The target, a DUF559 domain-containing protein from Psychrilyobacter: MEIINLKKAKLTKTKTKKNFTEEEKMIWNFIKDRKLYNVKFKKETEIGKYIFNFYSPEIEFGIEIDDSNHTKKYEKTREEYLDSIGVIGLRFTSSEIKNNLEETLNKIEAAVSGLKG

The starting binder, a nanobody: QVQLVESGGGPVEAGGSLRLSCAASGRTSSIYFMAWFRQAPGKEREFLSVLFKGGDSGSIADSVKGRFTMSRDPAKITVYLQMNGLKPEDTAVYYCAASSRKYLSNPDGPESYADWGQGTQVTVSS

Predicted structure:
């Protein structure tokens, strides 16, 4: 499971820079060009050993789109690492974005608003 | 570590308004997220909104958008759920919840929140 996911994540990063999904475009259109509270986001940002679809260094906040079914050990390790470096993040599935776009955007907006302070 | 106490529930006629309050006490500085959920009889808990540390207003679920808003007082120790245009379908026990996690992969899920209030009943009559 994790070996396959690591290879897929690496390959996806390369391909995602060329071919963004519809869901990634929907989120990007909302946050690009400092449109959301004048906060700058970067695409496909590596934070330690993890990759965020969108990340803002200004507020240390990341957005992840991830449909993978990860082990409990993987999730615990990831959560502990991100907590240790102070990164705040939201993870959504493609289905959540596609079927509940307004709710997804509202959560992102609320997070950015709170962190921007 | 954190105690949450909801208030402001009660009976209300359809079309009416209520403002729920959630007072937090204990180690409130460790709270990163506060949320409102509700649970109607025979149903699972339904996510309504989440407020991030430092924010004055929260996100709102699509099912109640335009009618409900979540906010925080200036002292940032009490959060509110303003409910307008209430319908009989809004009848439920309303819960306040809190999480000290910085990373929240499923803010809609009750399992993301470690601290819960006892709930306040809202009953909307026709």
């Amino acid at each position: 499971m994790e070996i396959i996911n690591l290879k897929k994540a690496k390959l996806t990063k390369t391909k995602t820079k060329k071919n963004f999904t519809e869901e990634e475009k929907m989120i990007w259109n909302f946050i690009k060009d400092r449109k959301l509270y004048n906060v700058k986001f970067k695409k496909e940002t590596e934070i330690g050993k993890y990759i965020f679809n969108f990340y803002s260094p200004e507020i240390e906040f990341g957005i992840e789109i991830d449909d993978s079914n990860h082990t409990k050990k993987y999730e615990k390790t990831r959560e502990e690492y991100l907590d240790s470096i102070g990164v705040i993040g939201l993870r959504f599935t493609s289905s959540e974005i596609k079927n509940n776009l307004e709710e997804t955007l509202n959560k992102i907006e609320a997070a950015v608003s709170g962190l921007k302070g | 570590q954190v105690q949450l106490v909801e208030s402001g529930g009660g009976p209300v006629e359809a079309g009416g308004s209520l403002r729920l309050s959630c007072a937090a006490s204990g180690r409130t500085s460790s709270i990163y997220f506060m949320a409102w959920f509700r649970q109607a009889p025979g149903k699972e808990r339904e996510f309504l909104s989440v407020l991030f540390k430092g924010g004055d207003s929260g996100s709102i679920a699509d099912s109640v958008k335009g009618r409900f808003t979540m906010s925080r007082d200036p002292a940032k120790i009490t959060v509110y759920l303003q409910m307008n245009g209430l319908k009989p379908e809004d009848t439920a026990v309303y819960y306040c919840a809190a999480s000290s996690r910085k990373y929240l992969s499923n803010p809609d899920g009750p399992e993301s929140y470690a601290d819960w209030g006892q709930g306040t009943q809202v009953t909307v009559s026709s």

The site combines a target strand, Ile88 to Arg91, with helices bearing acidic Glu79 and Asp83, basic Lys107, and nonpolar Ala110 and Ala111. Numbering is sequential along each chain rather than by antibody convention. Each candidate carries binder swaps made on the reference, the best design so far. All structures and changes in binding are predicted, not measured.

## Candidate 1

The CDR2 swaps p.Phe52Leu, p.Gly54Ser and p.Ser59Asn are predicted to weaken binding. In the reference, Phe52 rests on target Leu90, Ala110 and Ala111, and Ser59 on target Asn106 and Lys107. Leucine may cover less of the nonpolar patch, but no reliable pose emerges to show this.

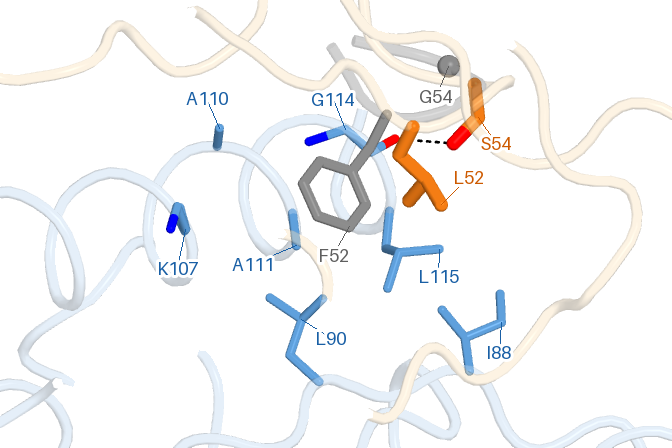
Swaps p.Phe52Leu and p.Gly54Ser near target Leu90, Ala111 and Gly114, with old side chains gray, new ones orange and target residues blue. Dashes in these pictures mark polar contacts in a single prediction; a bond that most other predictions lack is treated as absent in the text.

## Candidate 2

With p.Lys53Glu, p.Ser57Ile and p.Asn106Ser, predicted binding is reduced. The original residues only graze the target: Lys53 at Gly114 and Leu115, Ser57 at Ala110, and Asn106 at Glu96. Such light contacts do not explain the loss, and the candidate's placement is uncertain.

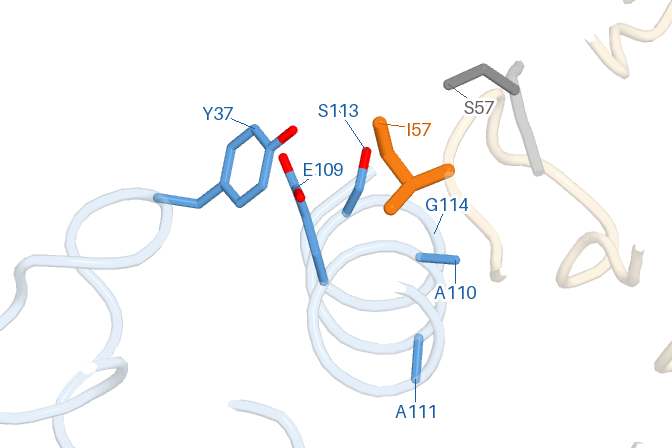
Swap p.Ser57Ile, laid onto the reference pose, near target Ala110 and Ser113.

## Candidate 3

Predicted affinity decreases with p.Arg101Thr, p.Lys102Asp and p.Tyr103Arg in CDR3. Arg101 forms a salt bridge with target Glu79, which threonine cannot do. Tyr103 hydrogen-bonds to target Glu64 and lies against target Arg78 and Leu82. No dependable pose results, perhaps because Asp102 and Arg103 approach like charges.

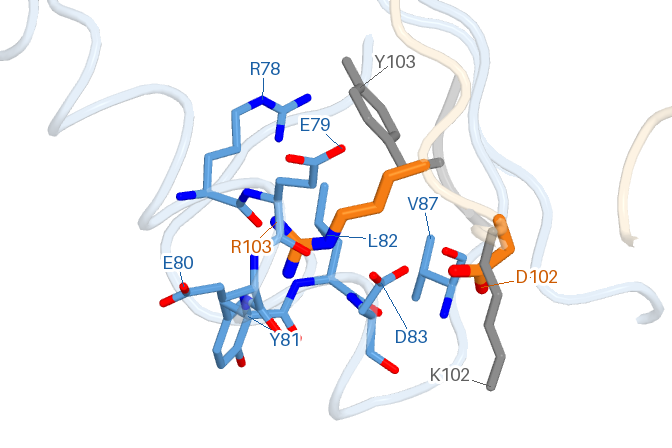
Swaps p.Tyr103Arg and p.Lys102Asp, laid onto the reference pose, near target Arg78 and Asp83.

## Candidate 4

Combining p.Phe52Glu, p.Arg101Phe and p.Leu104Phe is predicted to be damaging. The new contacts are unresolved, but glutamate brings charge to a nonpolar patch, and Phe101 cannot form a salt bridge. A ring at 104 might also disturb that residue's backbone hydrogen bond with target Gly89.

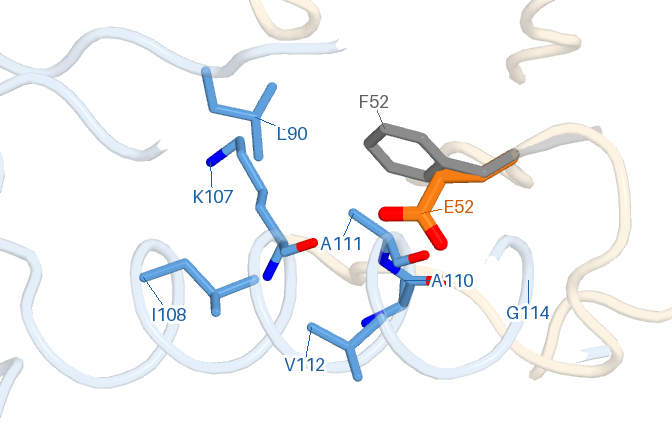
Swap p.Phe52Glu, laid onto the reference pose, near target Leu90 and Ala111.

## Candidate 5

The set p.Lys53Thr, p.Gly54Thr and p.Arg101Lys is predicted to diminish binding. Lysine preserves the charge that pairs with target Glu79, yet the complex is poorly defined. Branched threonines may constrain CDR2 where it brushes target Gly114.

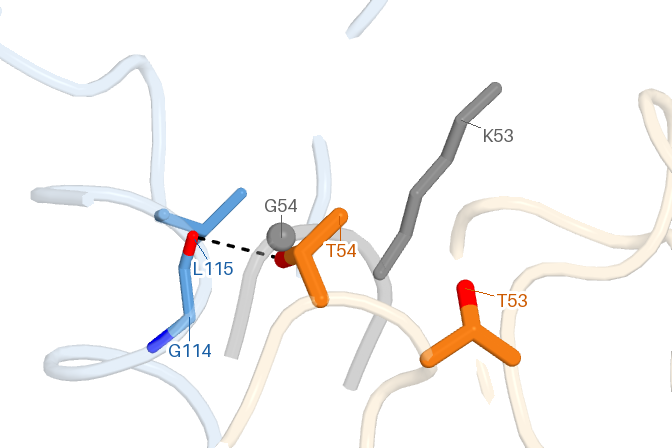
Swaps p.Gly54Thr and p.Lys53Thr beside target Gly114 and Leu115.

## Candidate 6

For p.Phe52Leu, p.Ser59Thr and p.Arg101Leu, predicted binding is reduced. The binder gives up both the ring on target Leu90 and the charge facing target Glu79. Either could matter, though no trustworthy pose is available. The starting design remains the reference.

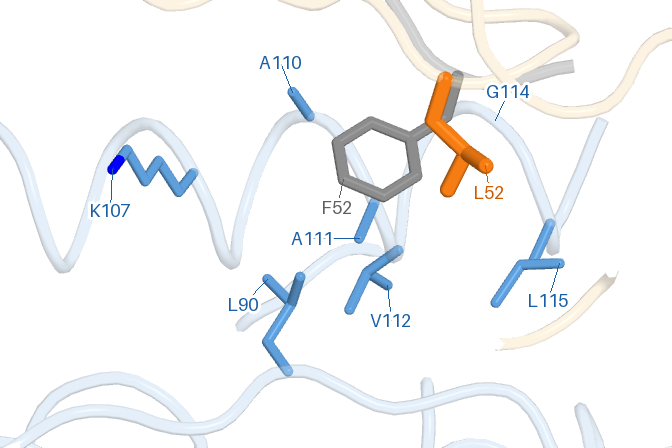
Swap p.Phe52Leu near target Leu90, Ala110 and Ala111.

## Candidate 7

Together, p.Arg101His, p.Lys102Gly and p.Tyr103Gln are predicted to strengthen binding greatly. His101 trades the salt bridge for packing on target Glu79 and a hydrogen bond to target Asp83. Lys102 leaned on target Gly86 and Ile88, whereas Gly102 bonds through its backbone to target Asp83 and Gly89. Gln103 loses the bond to target Glu64, but lies against target Glu79 and Leu82 and bonds to the target's Val87 backbone.

Binder Leu104 adds a backbone bond to target Arg91 and packing on target Leu90, while binder Phe33 reaches target Ile88. Smaller residues probably let CDR3 pair more closely with the strand, although no single swap can be credited. All three carry forward.

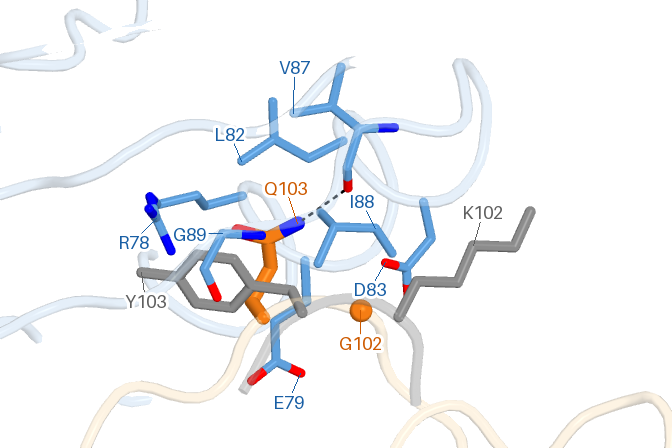
Swaps p.Tyr103Gln and p.Lys102Gly near target Leu82, Asp83, Val87 and Gly89.

## Candidate 8

Predicted affinity increases with p.Tyr32His, p.Phe52Tyr and p.Pro107Ala. His32 keeps the contact with target Ile88, and Ala107 that with target Lys107. The clearest change is at binder position 52, whose ring moves from target Leu90, Ala110 and Ala111 to target Ile88, Gly114 and Leu115. Its added hydroxyl may suit this location, but the swaps are not separated. This becomes the reference.

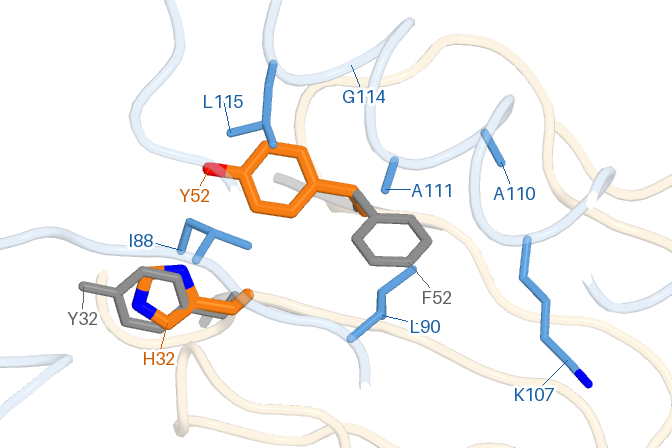
Swaps p.Phe52Tyr and p.Tyr32His near target Ile88, Gly114 and Leu115.

## Candidate 9

The swaps p.Gly54Met, p.Gly102Asn and p.Leu104Ile are predicted to weaken binding sharply. Gly102 and Leu104 supply the backbone bonds to target Gly89 and Arg91. A side chain at 102, or branching near the backbone at 104, may upset that pairing; the model settles on no clear arrangement.

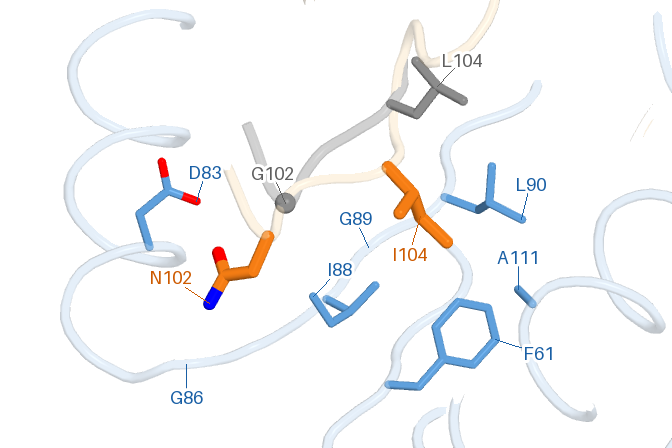
Swaps p.Gly102Asn and p.Leu104Ile near target Asp83, Gly89 and Leu90.

## Candidate 10

Predicted binding is greatly reduced by p.Gly102Ile, p.Gln103Tyr and p.Ser105Asp. The original residues hydrogen-bond to the target: Gly102 to Asp83 and Gly89, Gln103 to Val87, and Ser105 to Arg91. Added bulk plausibly crowds this network, though the new pose is too uncertain to tell.

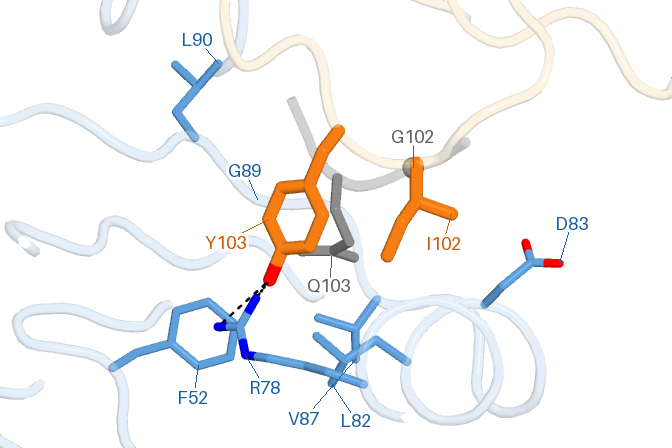
Swaps p.Gln103Tyr and p.Gly102Ile near target Leu82, Asp83 and Gly89.

## Candidate 11

Pairing p.Gly54Trp with p.His101Arg is predicted to be highly damaging. Arginine could in principle regain its salt bridge with target Glu79, but no credible pose forms. It may fit the remodelled loop less well than histidine, or tryptophan may crowd target Gly114.

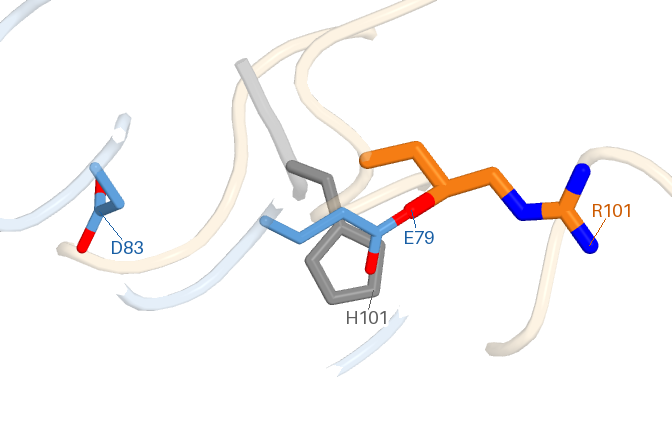
Swap p.His101Arg beside target Glu79 and Asp83.

## Candidate 12

The CDR3 swaps p.Ser100Leu and p.Ala114Gly are predicted to boost binding. Neither position touches the target steadily, before or after, and binder Gln103 loses its packing on target Glu79. The contacts do not explain the gain, which might reflect loop shape. Both swaps enter the reference.

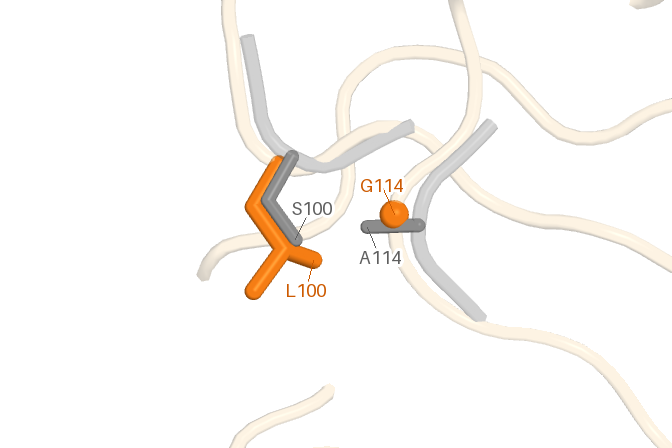
Swaps p.Ser100Leu and p.Ala114Gly, with no target residue close enough to draw.

## Candidate 13

With p.Gly54Asn, p.Asn106Asp and p.Asp108Pro, predicted affinity decreases steeply. Asp108 lies near acidic target Glu96 and Glu103, but forms a salt bridge with target Lys107. Proline cannot keep that bridge, and Asp106 may repel target Glu96. Without a reliable pose, both explanations are tentative.

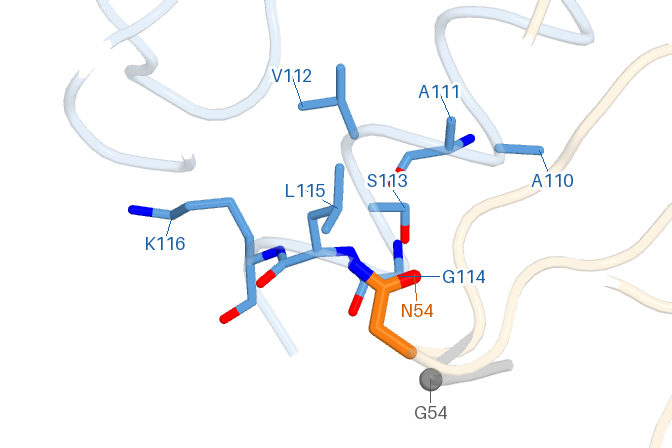
Swap p.Gly54Asn, laid onto the reference pose, near target Gly114 and Leu115.

## Candidate 14

The combination p.Tyr52Thr, p.His101Ala and p.Leu104Asp is predicted to diminish binding severely. It removes the ring on target Ile88 and Leu115, the His101 bond to target Asp83, and the nonpolar partner of target Leu90. Any of these could account for the ill-defined complex.

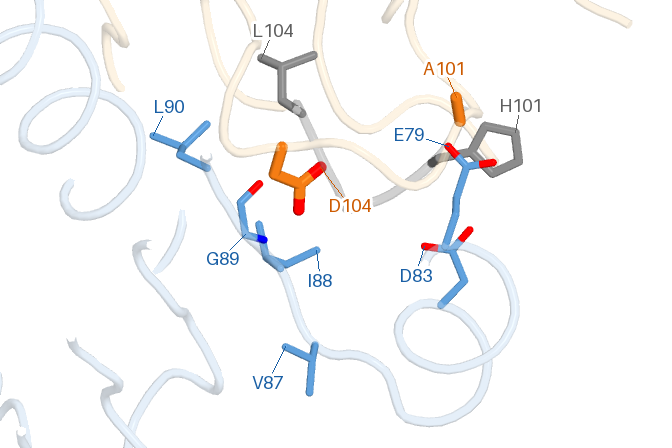
Swaps p.Leu104Asp and p.His101Ala, laid onto the reference pose, near target Asp83 and Leu90.

## Candidate 15

Predicted binding is much reduced with p.Phe33Ile, p.Gly54Leu and p.Gly102Arg. Phe33 in CDR1 covers target Ile88 and Leu90, which isoleucine may do less fully. Arginine could complement target Asp83, but may obstruct the close backbone approach of Gly102. No convincing pose is found.

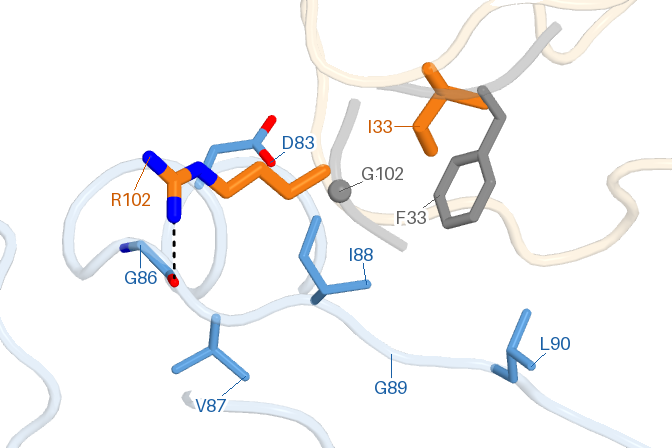
Swaps p.Gly102Arg and p.Phe33Ile near target Asp83, Ile88 and Leu90.

## Candidate 16

Introducing p.His101Leu and p.Ser105Trp is predicted to weaken binding markedly. Leucine cannot replace the hydrogen bond to target Asp83, and tryptophan may be too large where serine nestles against target Arg91. The new contacts cannot be assigned.

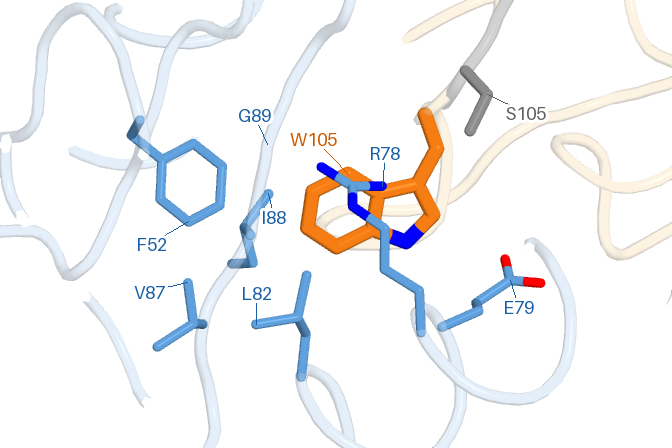
Swap p.Ser105Trp near target Phe52, Arg78 and Leu82.

## Candidate 17

Predicted affinity decreases substantially with p.Gln103Tyr and p.Ser105Asp. Tyr103 packs broadly, including on target Phe52, Leu82 and Leu90, and hydrogen-bonds to target Glu64 and Arg78, but glutamine's bond to the target's Val87 backbone disappears. Asp105 gains a salt bridge with target Arg78 while approaching like-charged target Glu75. Binder His32 leaves target Ile88. These costs apparently outweigh the new contacts.

Candidate 10 includes the same swaps plus p.Gly102Ile and lacks a defined pose, hinting that Gly102 helps seat the loop, although the references differ.

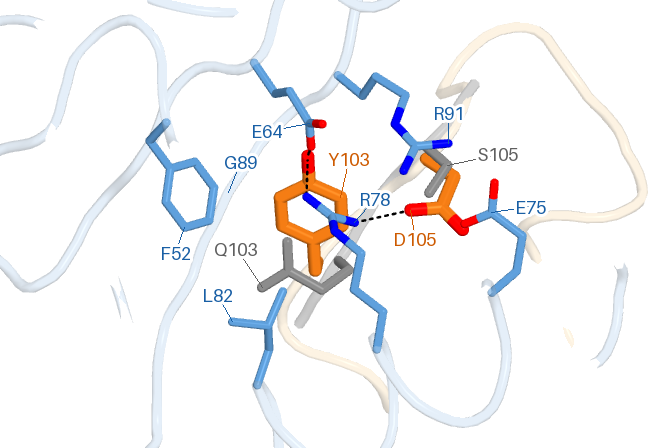
Swaps p.Gln103Tyr and p.Ser105Asp near target Glu64, Glu75, Arg78 and Arg91.

## What the predictions favor

The best design is candidate 12, which retains the swaps of candidates 7 and 8. Its interface is confidently modelled, and its predicted binding is greatly improved over the start.

Its sequence: QVQLVESGGGPVEAGGSLRLSCAASGRTSSIHFMAWFRQAPGKEREFLSVLYKGGDSGSIADSVKGRFTMSRDPAKITVYLQMNGLKPEDTAVYYCAASLHGQLSNADGPESYGDWGQGTQVTVSS

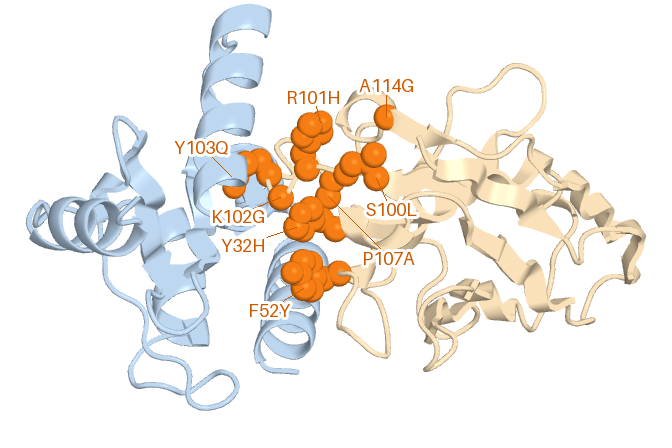
The whole final complex, with the target pale blue, the binder pale orange and side chains differing from the start as orange spheres.

The predictions favor a CDR3 that pairs its backbone with target Gly89 and Arg91. In the binder, that goes with compact, polar His101 facing target Asp83, glycine at 102, hydrogen-bonding Gln103, nonpolar Leu104 and small Ser105. Binder rings at 32, 33 and 52 cover the nonpolar surface around target Ile88, Leu90 and Leu115.

Binder Asp108 and framework Lys65 supply salt bridges to target Lys107 and Glu102, respectively. Binder Phe47, Ser59 and Ala107 also rest on target Lys107.

The predictions disfavor bulk at binder positions 102, 103 and 105, loss of the ring at 52, and acidic side chains against nonpolar patches. Every candidate replacing binder Gly54 also has reduced predicted binding. Because swaps always come in groups, these preferences are inferences rather than isolated effects.